Side-chain substitutions in a nanobody against a cysteine methyltransferase

The starting design is a 118-residue nanobody modelled against a cysteine methyltransferase from an Acidobacteriota bacterium, where it sits mainly on one helix. All structures and effects described here are computed predictions, plausible but untested by experiment.

Target sequence: MDSAIIRNEIYRIVRKIPRGSVLSYGDIGRIVGTGPRQVAAAMRACPAGLPWHRVVGAGGTIRTPGEYAWIQRERLIAEGIRFRGRGFSYDLYRWKTGKYPH

Starting nanobody, numbered sequentially rather than by an antibody scheme: QVQLVESGGGLVQAGGSLRLSCVVSGSDFSSNAFGWYRQAPGKQRELVAAITVEGSTKYVDSVKGRFTISKDNAKKTVYLQMNSLKPEDTADYFCNLLDPGRGGGKVWGQGTQVTVSS

The nanobody's CDR2 loop covers target Trp70 and Arg75, its CDR3 loop meets target Trp52, Glu67, Tyr68 and Ile71, and its framework Tyr37 hydrogen-bonds to target Glu67. All substitutions are in the nanobody, and each variant is built on and compared with the best design so far.

The first variant changes Lys58 to Asn in CDR2, where the lysine lies against target Trp70. Predicted binding is reduced, and the model finds no reliable pose. The short, polar asparagine probably cannot cover the indole ring as lysine's long hydrocarbon stem does.

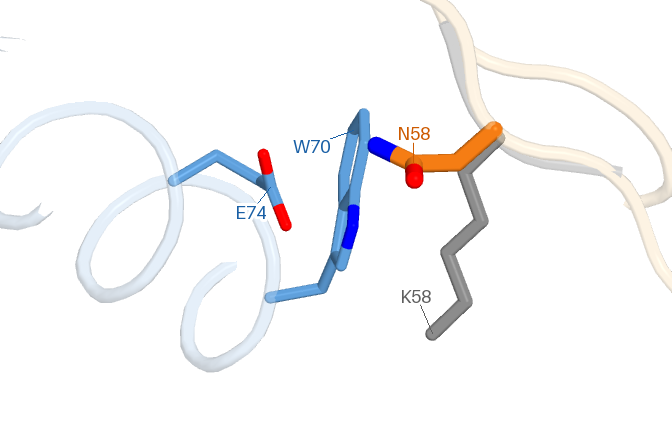
Lys58 to Asn, overlaid on the earlier pose near target Trp70 and Glu74, with the old side chain gray, the new one orange and target residues blue. Each close-up shows one of several predicted models, with close polar atoms joined by dashes; the text goes by what most predictions agree on, which may be fewer bonds.

Ser56 to Ala replaces a CDR2 residue that grazes target Trp70 and Glu74. Predicted affinity is essentially unchanged. Alanine still brushes Glu74, and the hydroxyl seems to contribute little.

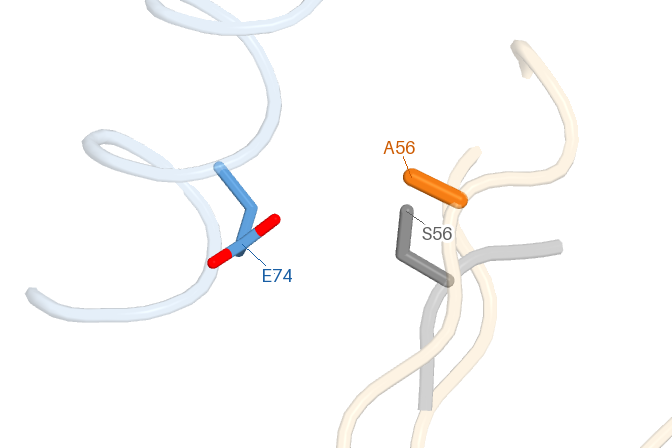
Ser56 to Ala beside target Glu74.

Another variant combines Lys58 to Val, Asp99 to Val, Pro100 to Val and Lys106 to Ile. Besides the Lys58 contact with target Trp70, this affects CDR3: Asp99 skims target Ala48, Trp52 and Tyr68, Pro100 rests on Trp52 and Tyr68, and Lys106 hydrogen-bonds to Tyr68. The variant is less likely to bind, by the model, and has no dependable pose. Isoleucine cannot make that side-chain hydrogen bond, but no single substitution can be blamed.

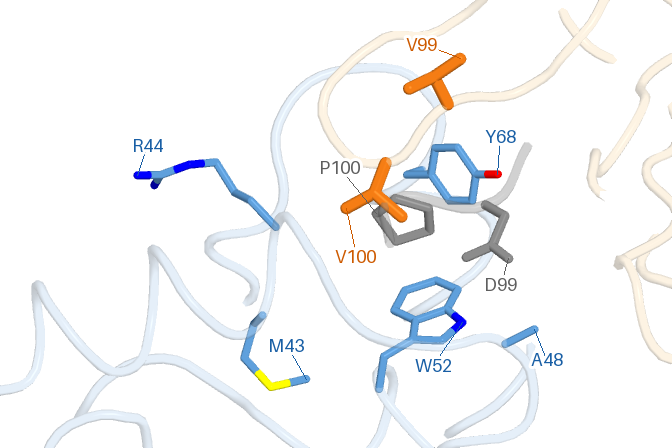
Pro100 to Val and Asp99 to Val among target Met43, Arg44, Ala48, Trp52 and Tyr68.

Glu54 to Ala shortens a CDR2 side chain lying along target Arg75. This is predicted to weaken binding, and the pose becomes uncertain. Alanine probably lacks both the reach and the negative charge that suit an arginine neighbour.

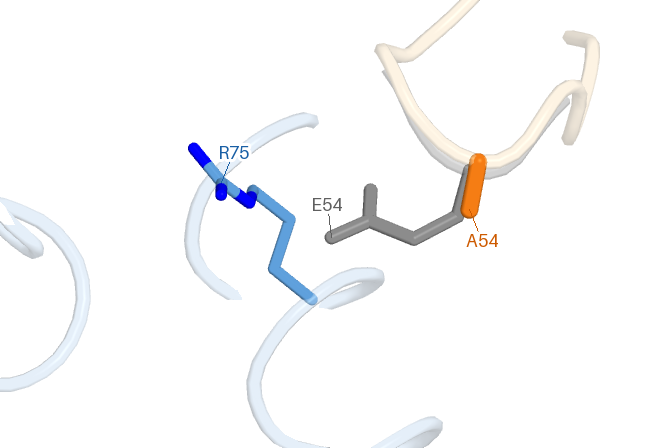
Glu54 to Ala, overlaid on the earlier pose beside target Arg75.

Ser56 to Phe puts a ring at the position that grazes target Trp70 and Glu74. Predicted affinity decreases, with no convincing pose. Since alanine is tolerated, the likely problem is bulk close to the helix.

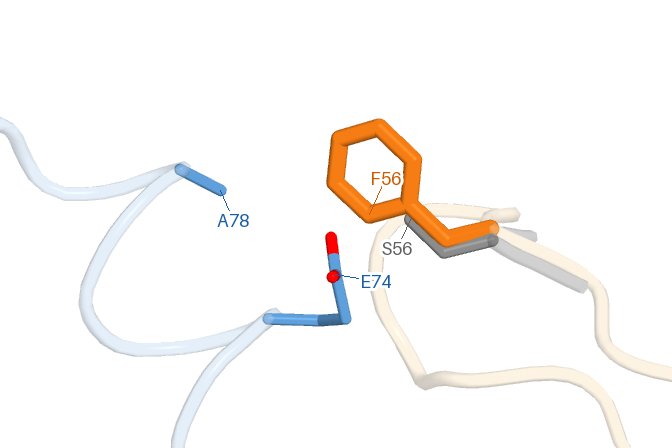
Ser56 to Phe near target Glu74 and Ala78.

Pro100 to Tyr replaces the CDR3 residue resting on target Trp52 and Tyr68. Predicted binding is improved. Tyrosine keeps both contacts and adds target Met43, Arg44, Thr64 and Pro65, although nanobody Leu98 loses its contact with Tyr68. The large ring appears to fill a partly aromatic hollow that proline only borders. This variant becomes the best design so far.

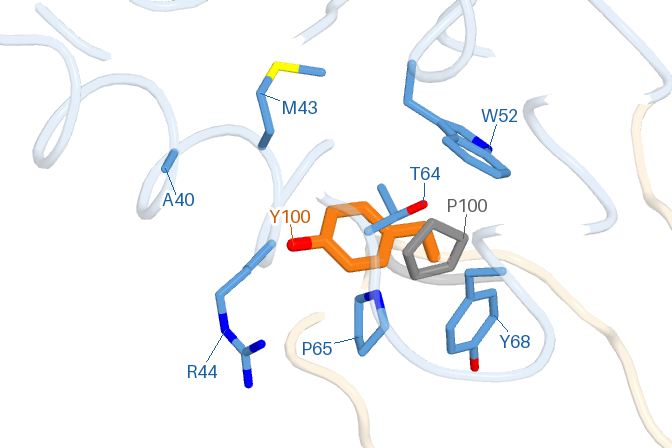
Pro100 to Tyr among target Met43, Arg44, Trp52, Thr64, Pro65 and Tyr68.

Lys58 to Met revisits the contact with target Trp70. The substitution is predicted to be harmless, though it brings no gain and is not kept. Methionine lies on the same ring, which suggests, alongside the asparagine result, that length and hydrocarbon surface matter more than charge.

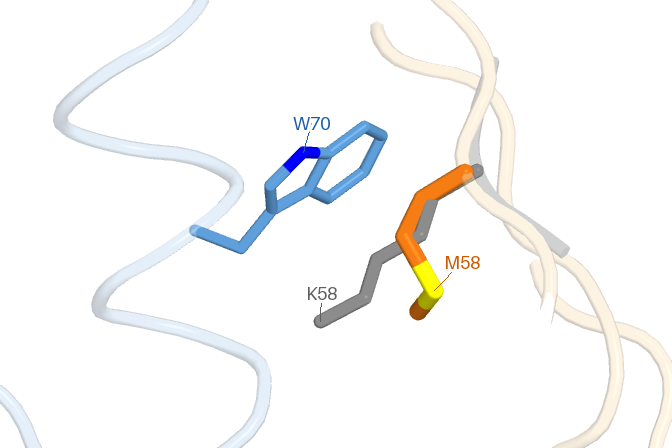
Lys58 to Met against target Trp70.

Ser31 to Tyr enlarges a CDR1 residue at the fringe of target Arg75. Predicted binding stays about the same. The tyrosine finds no lasting partner, which may be why its bulk is tolerated. Nanobody Val53 leaves Arg75 and nanobody Gly103 loses a backbone hydrogen bond to target Arg44, at no evident cost. The substitution is not kept.

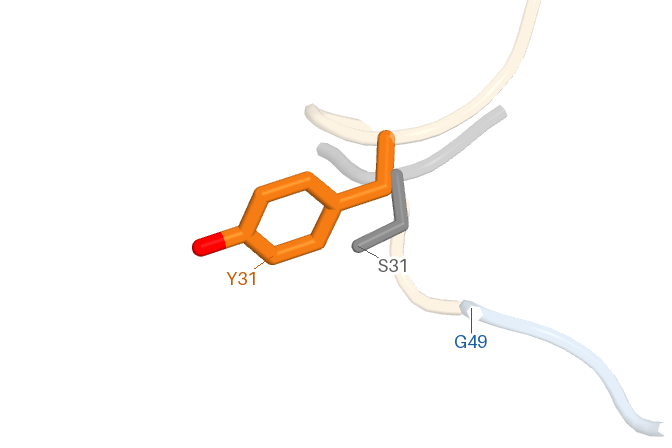
Ser31 to Tyr, shown with target Gly49.

The next variant carries Ser31 to Ala, Thr57 to Asn, Leu98 to Thr and Gly101 to Leu. Leu98 sits against target Glu67 and Ile71, while Ser31, Thr57 and Gly101 lightly touch target Arg75, Trp70 and the stretch from Met43 to Cys46, respectively. Predicted affinity decreases sharply, and no reliable pose emerges. Threonine may offer Ile71 too little nonpolar surface, and leucine may crowd the loop at 101, but these effects cannot be separated.

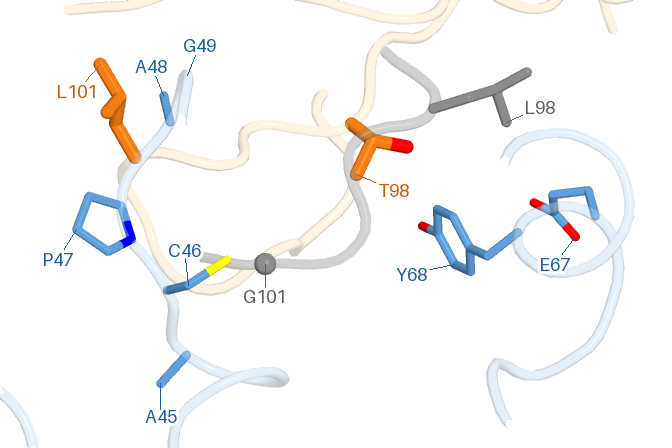
Leu98 to Thr and Gly101 to Leu, overlaid on the earlier pose near target Ala45 to Gly49, Glu67 and Tyr68.

Val53 to Ser, Glu54 to Asp, Ser56 to Ala and Tyr100 to Pro are made together. At this stage Val53 contacts target Arg75, and Glu54 forms a salt bridge with it, touches Ala78 and lies near the like-charged Glu79. Ser56 meets target Glu74, and Tyr100 occupies the hollow by Trp52. The model finds this variant far less likely to bind and cannot place it with confidence. Reversing the tyrosine gain probably contributes, and the shorter side chains at 53 and 54 may fit Arg75 less well.

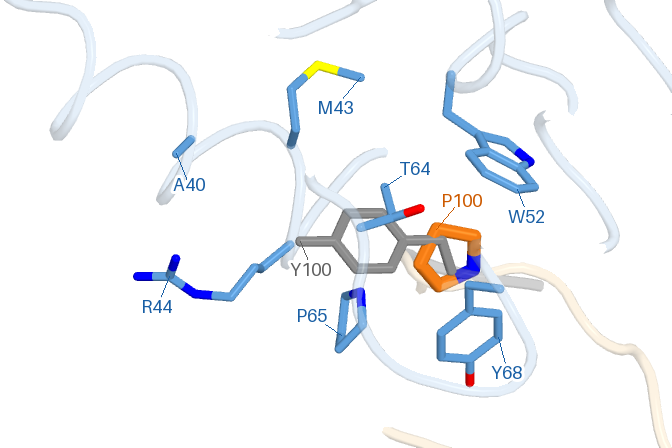
Tyr100 to Pro among target Met43, Arg44, Trp52, Thr64, Pro65 and Tyr68.

Ala33 to Ser in CDR1 is paired with Lys58 to Met, at positions touching target Ile71 and Trp70, respectively. The pair is predicted to strengthen binding. Both contacts persist and the Gly103 backbone bond to target Arg44 disappears, so the contacts do not explain the gain. Because Met58 alone made no predicted difference, either Ser33 or the combination seems responsible. Both are carried forward.

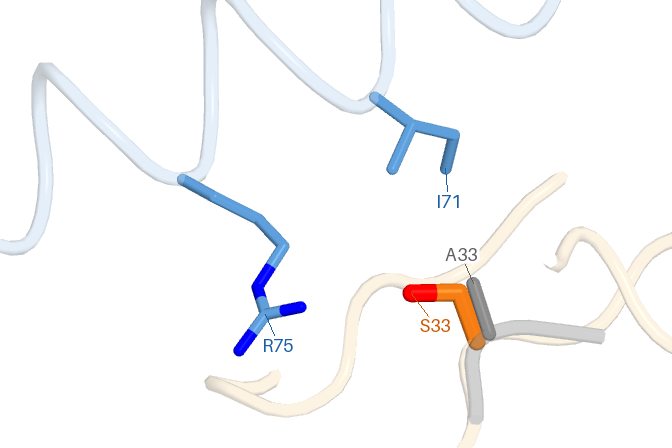
Ala33 to Ser near target Ile71 and Arg75.

A further variant has Ile51 to Phe, Ser56 to Ile, Gly101 to Ala and Gly104 to Gln. Ser56 skims target Glu74 and Gly101 skims Met43 to Cys46, while the other two have no stable contact. The set is predicted to be harmful. Ala101 gains target Ala45, Met58 gains Ile71, and Ile56 brushes Ala78. However, Ser33, Val53 and Glu54 lose their contacts with target Ile71, Arg75 and Ala78, respectively. Added bulk may shift CDR2 on the helix, consistent with the Phe56 result.

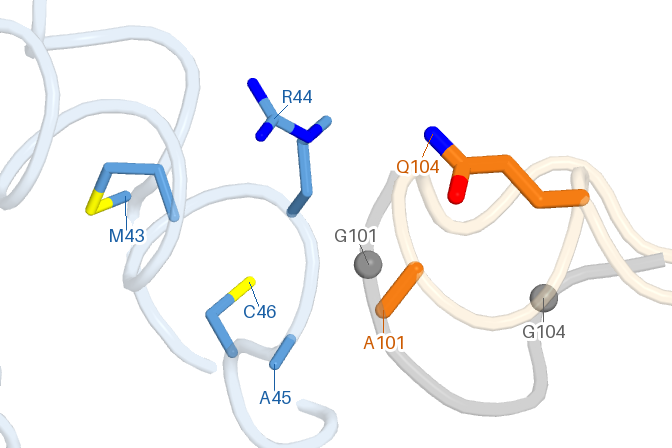
Gly101 to Ala and Gly104 to Gln near target Met43, Arg44, Ala45 and Cys46.

Ser33 to Asn, Ala50 to Leu, Ile51 to Val and Thr52 to Val form the next set. Ser33, Ala50 and Thr52 touch target Ile71, Trp70 and Arg75, respectively, and Ile51 has no regular partner. Predicted affinity hardly moves. Those contacts remain, Leu50 adds Ile71, Val52 adds Ile71 and Glu74, and nanobody Arg102 hydrogen-bonds to the backbone of target Ala45. Extra contact evidently need not improve the prediction, and the set is not kept.

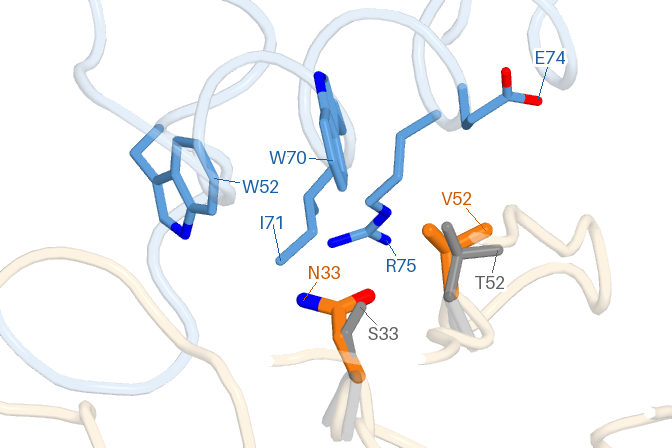
Thr52 to Val and Ser33 to Asn near target Trp52, Trp70, Ile71, Glu74 and Arg75.

Another variant brings together Thr57 to Met, Leu98 to Ile, Asp99 to Arg and Gly103 to Asp. Leu98 lies on target Glu67 and Ile71, Asp99 grazes Tyr68, and the other two make no consistent contact. Predicted affinity increases. Ile98 adds Tyr68, the Arg99 backbone hydrogen-bonds to Tyr68, Asp103 brushes Ala48, and Met57 remains without a partner. Nanobody Arg102 now bonds to the backbone of target Ala45 and rests on Pro47, and Lys106 forms a salt bridge with target Glu67. Ser33 loses Ile71, and Tyr100 loses Pro65. CDR3 seems to settle into a better fit, though no one substitution can be credited. All four enter the best design so far.

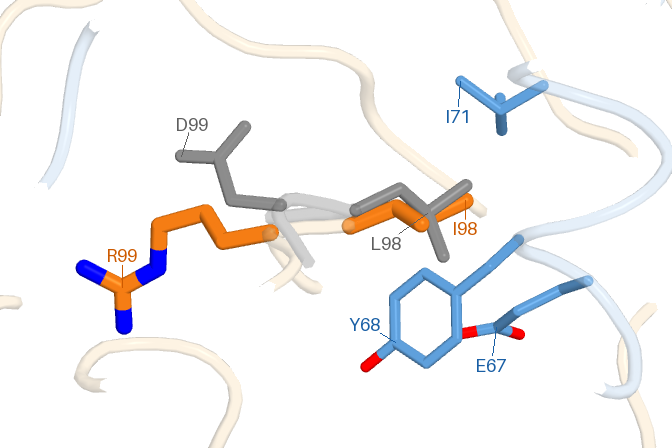
Leu98 to Ile and Asp99 to Arg beside target Glu67, Tyr68 and Ile71.

Tyr100 to Pro, made alone, removes the ring that contacts target Met43, Arg44, Trp52, Thr64 and Tyr68. Predicted binding is greatly reduced. Proline reaches only Arg44, Cys46 and Trp52, and nanobody Arg102 loses its links to target Ala45, Cys46 and Pro47. A new backbone bond from Gly101 to target Arg44 and a restored contact between Ser33 and target Ile71 do not compensate. Tyrosine probably both fills the hollow and positions the neighbouring loop.

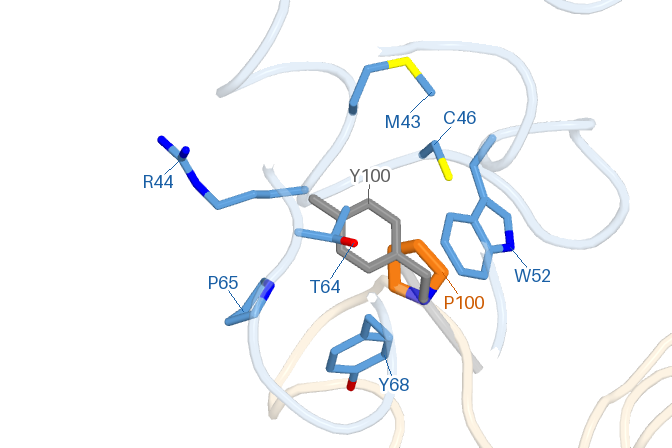
Tyr100 to Pro among target Met43, Arg44, Cys46, Trp52, Thr64, Pro65 and Tyr68.

Arg99 to Asp with Tyr100 to Pro restores two starting residues, replacing the arginine whose backbone bonds to target Tyr68 and the tyrosine in the hollow. The pair is predicted to be very harmful. Asp99 makes only glancing contacts, Pro100 meets just Trp52 and Tyr68, and Arg102 again loses its links, although Ser33 regains Ile71. Proline alone causes a large predicted loss, so the role of Asp99 is unresolved.

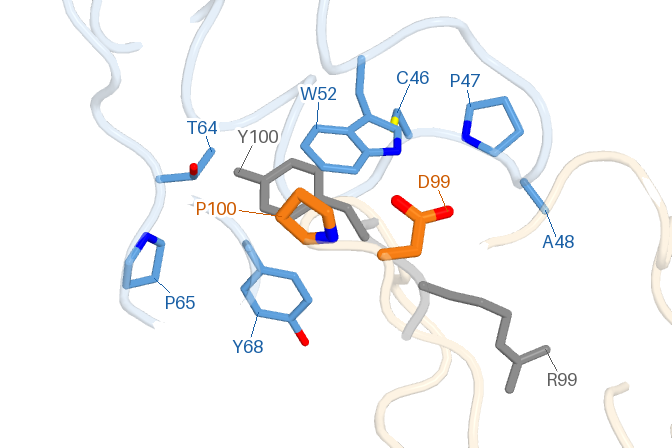
Tyr100 to Pro and Arg99 to Asp near target Cys46 to Ala48, Trp52, Thr64, Pro65 and Tyr68.

The best design overall differs from the start by Ser33, Met57, Met58, Ile98, Arg99, Tyr100 and Asp103. It is far more likely to bind, by the model, and its interface is predicted with confidence.

Final nanobody: QVQLVESGGGLVQAGGSLRLSCVVSGSDFSSNSFGWYRQAPGKQRELVAAITVEGSMMYVDSVKGRFTISKDNAKKTVYLQMNSLKPEDTADYFCNLIRYGRDGGKVWGQGTQVTVSS

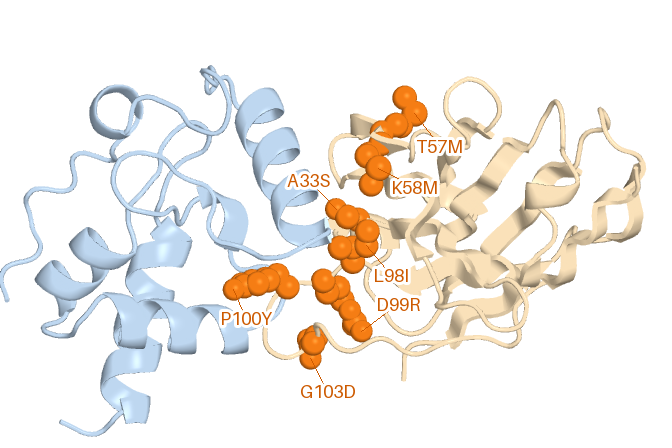
The final complex, with the target pale blue, the nanobody pale orange and side chains that differ from the start as orange spheres.

Against this target, the predictions most clearly favor a large aromatic side chain, here tyrosine, at nanobody position 100, in the hollow lined by target Met43, Arg44, Trp52, Thr64 and Tyr68. They also favor a long side chain such as methionine or lysine at 58, over target Trp70, and glutamate at 54, beside target Arg75. With less direct support, the favored design has a branched nonpolar residue at 98 against target Tyr68 and Ile71, Arg102 along the target loop at Cys46 and Pro47, and Tyr37 and Lys106 as polar partners for target Glu67. The predictions argue against proline at 100, short replacements such as Ala54 or Asn58, and bulk at 56.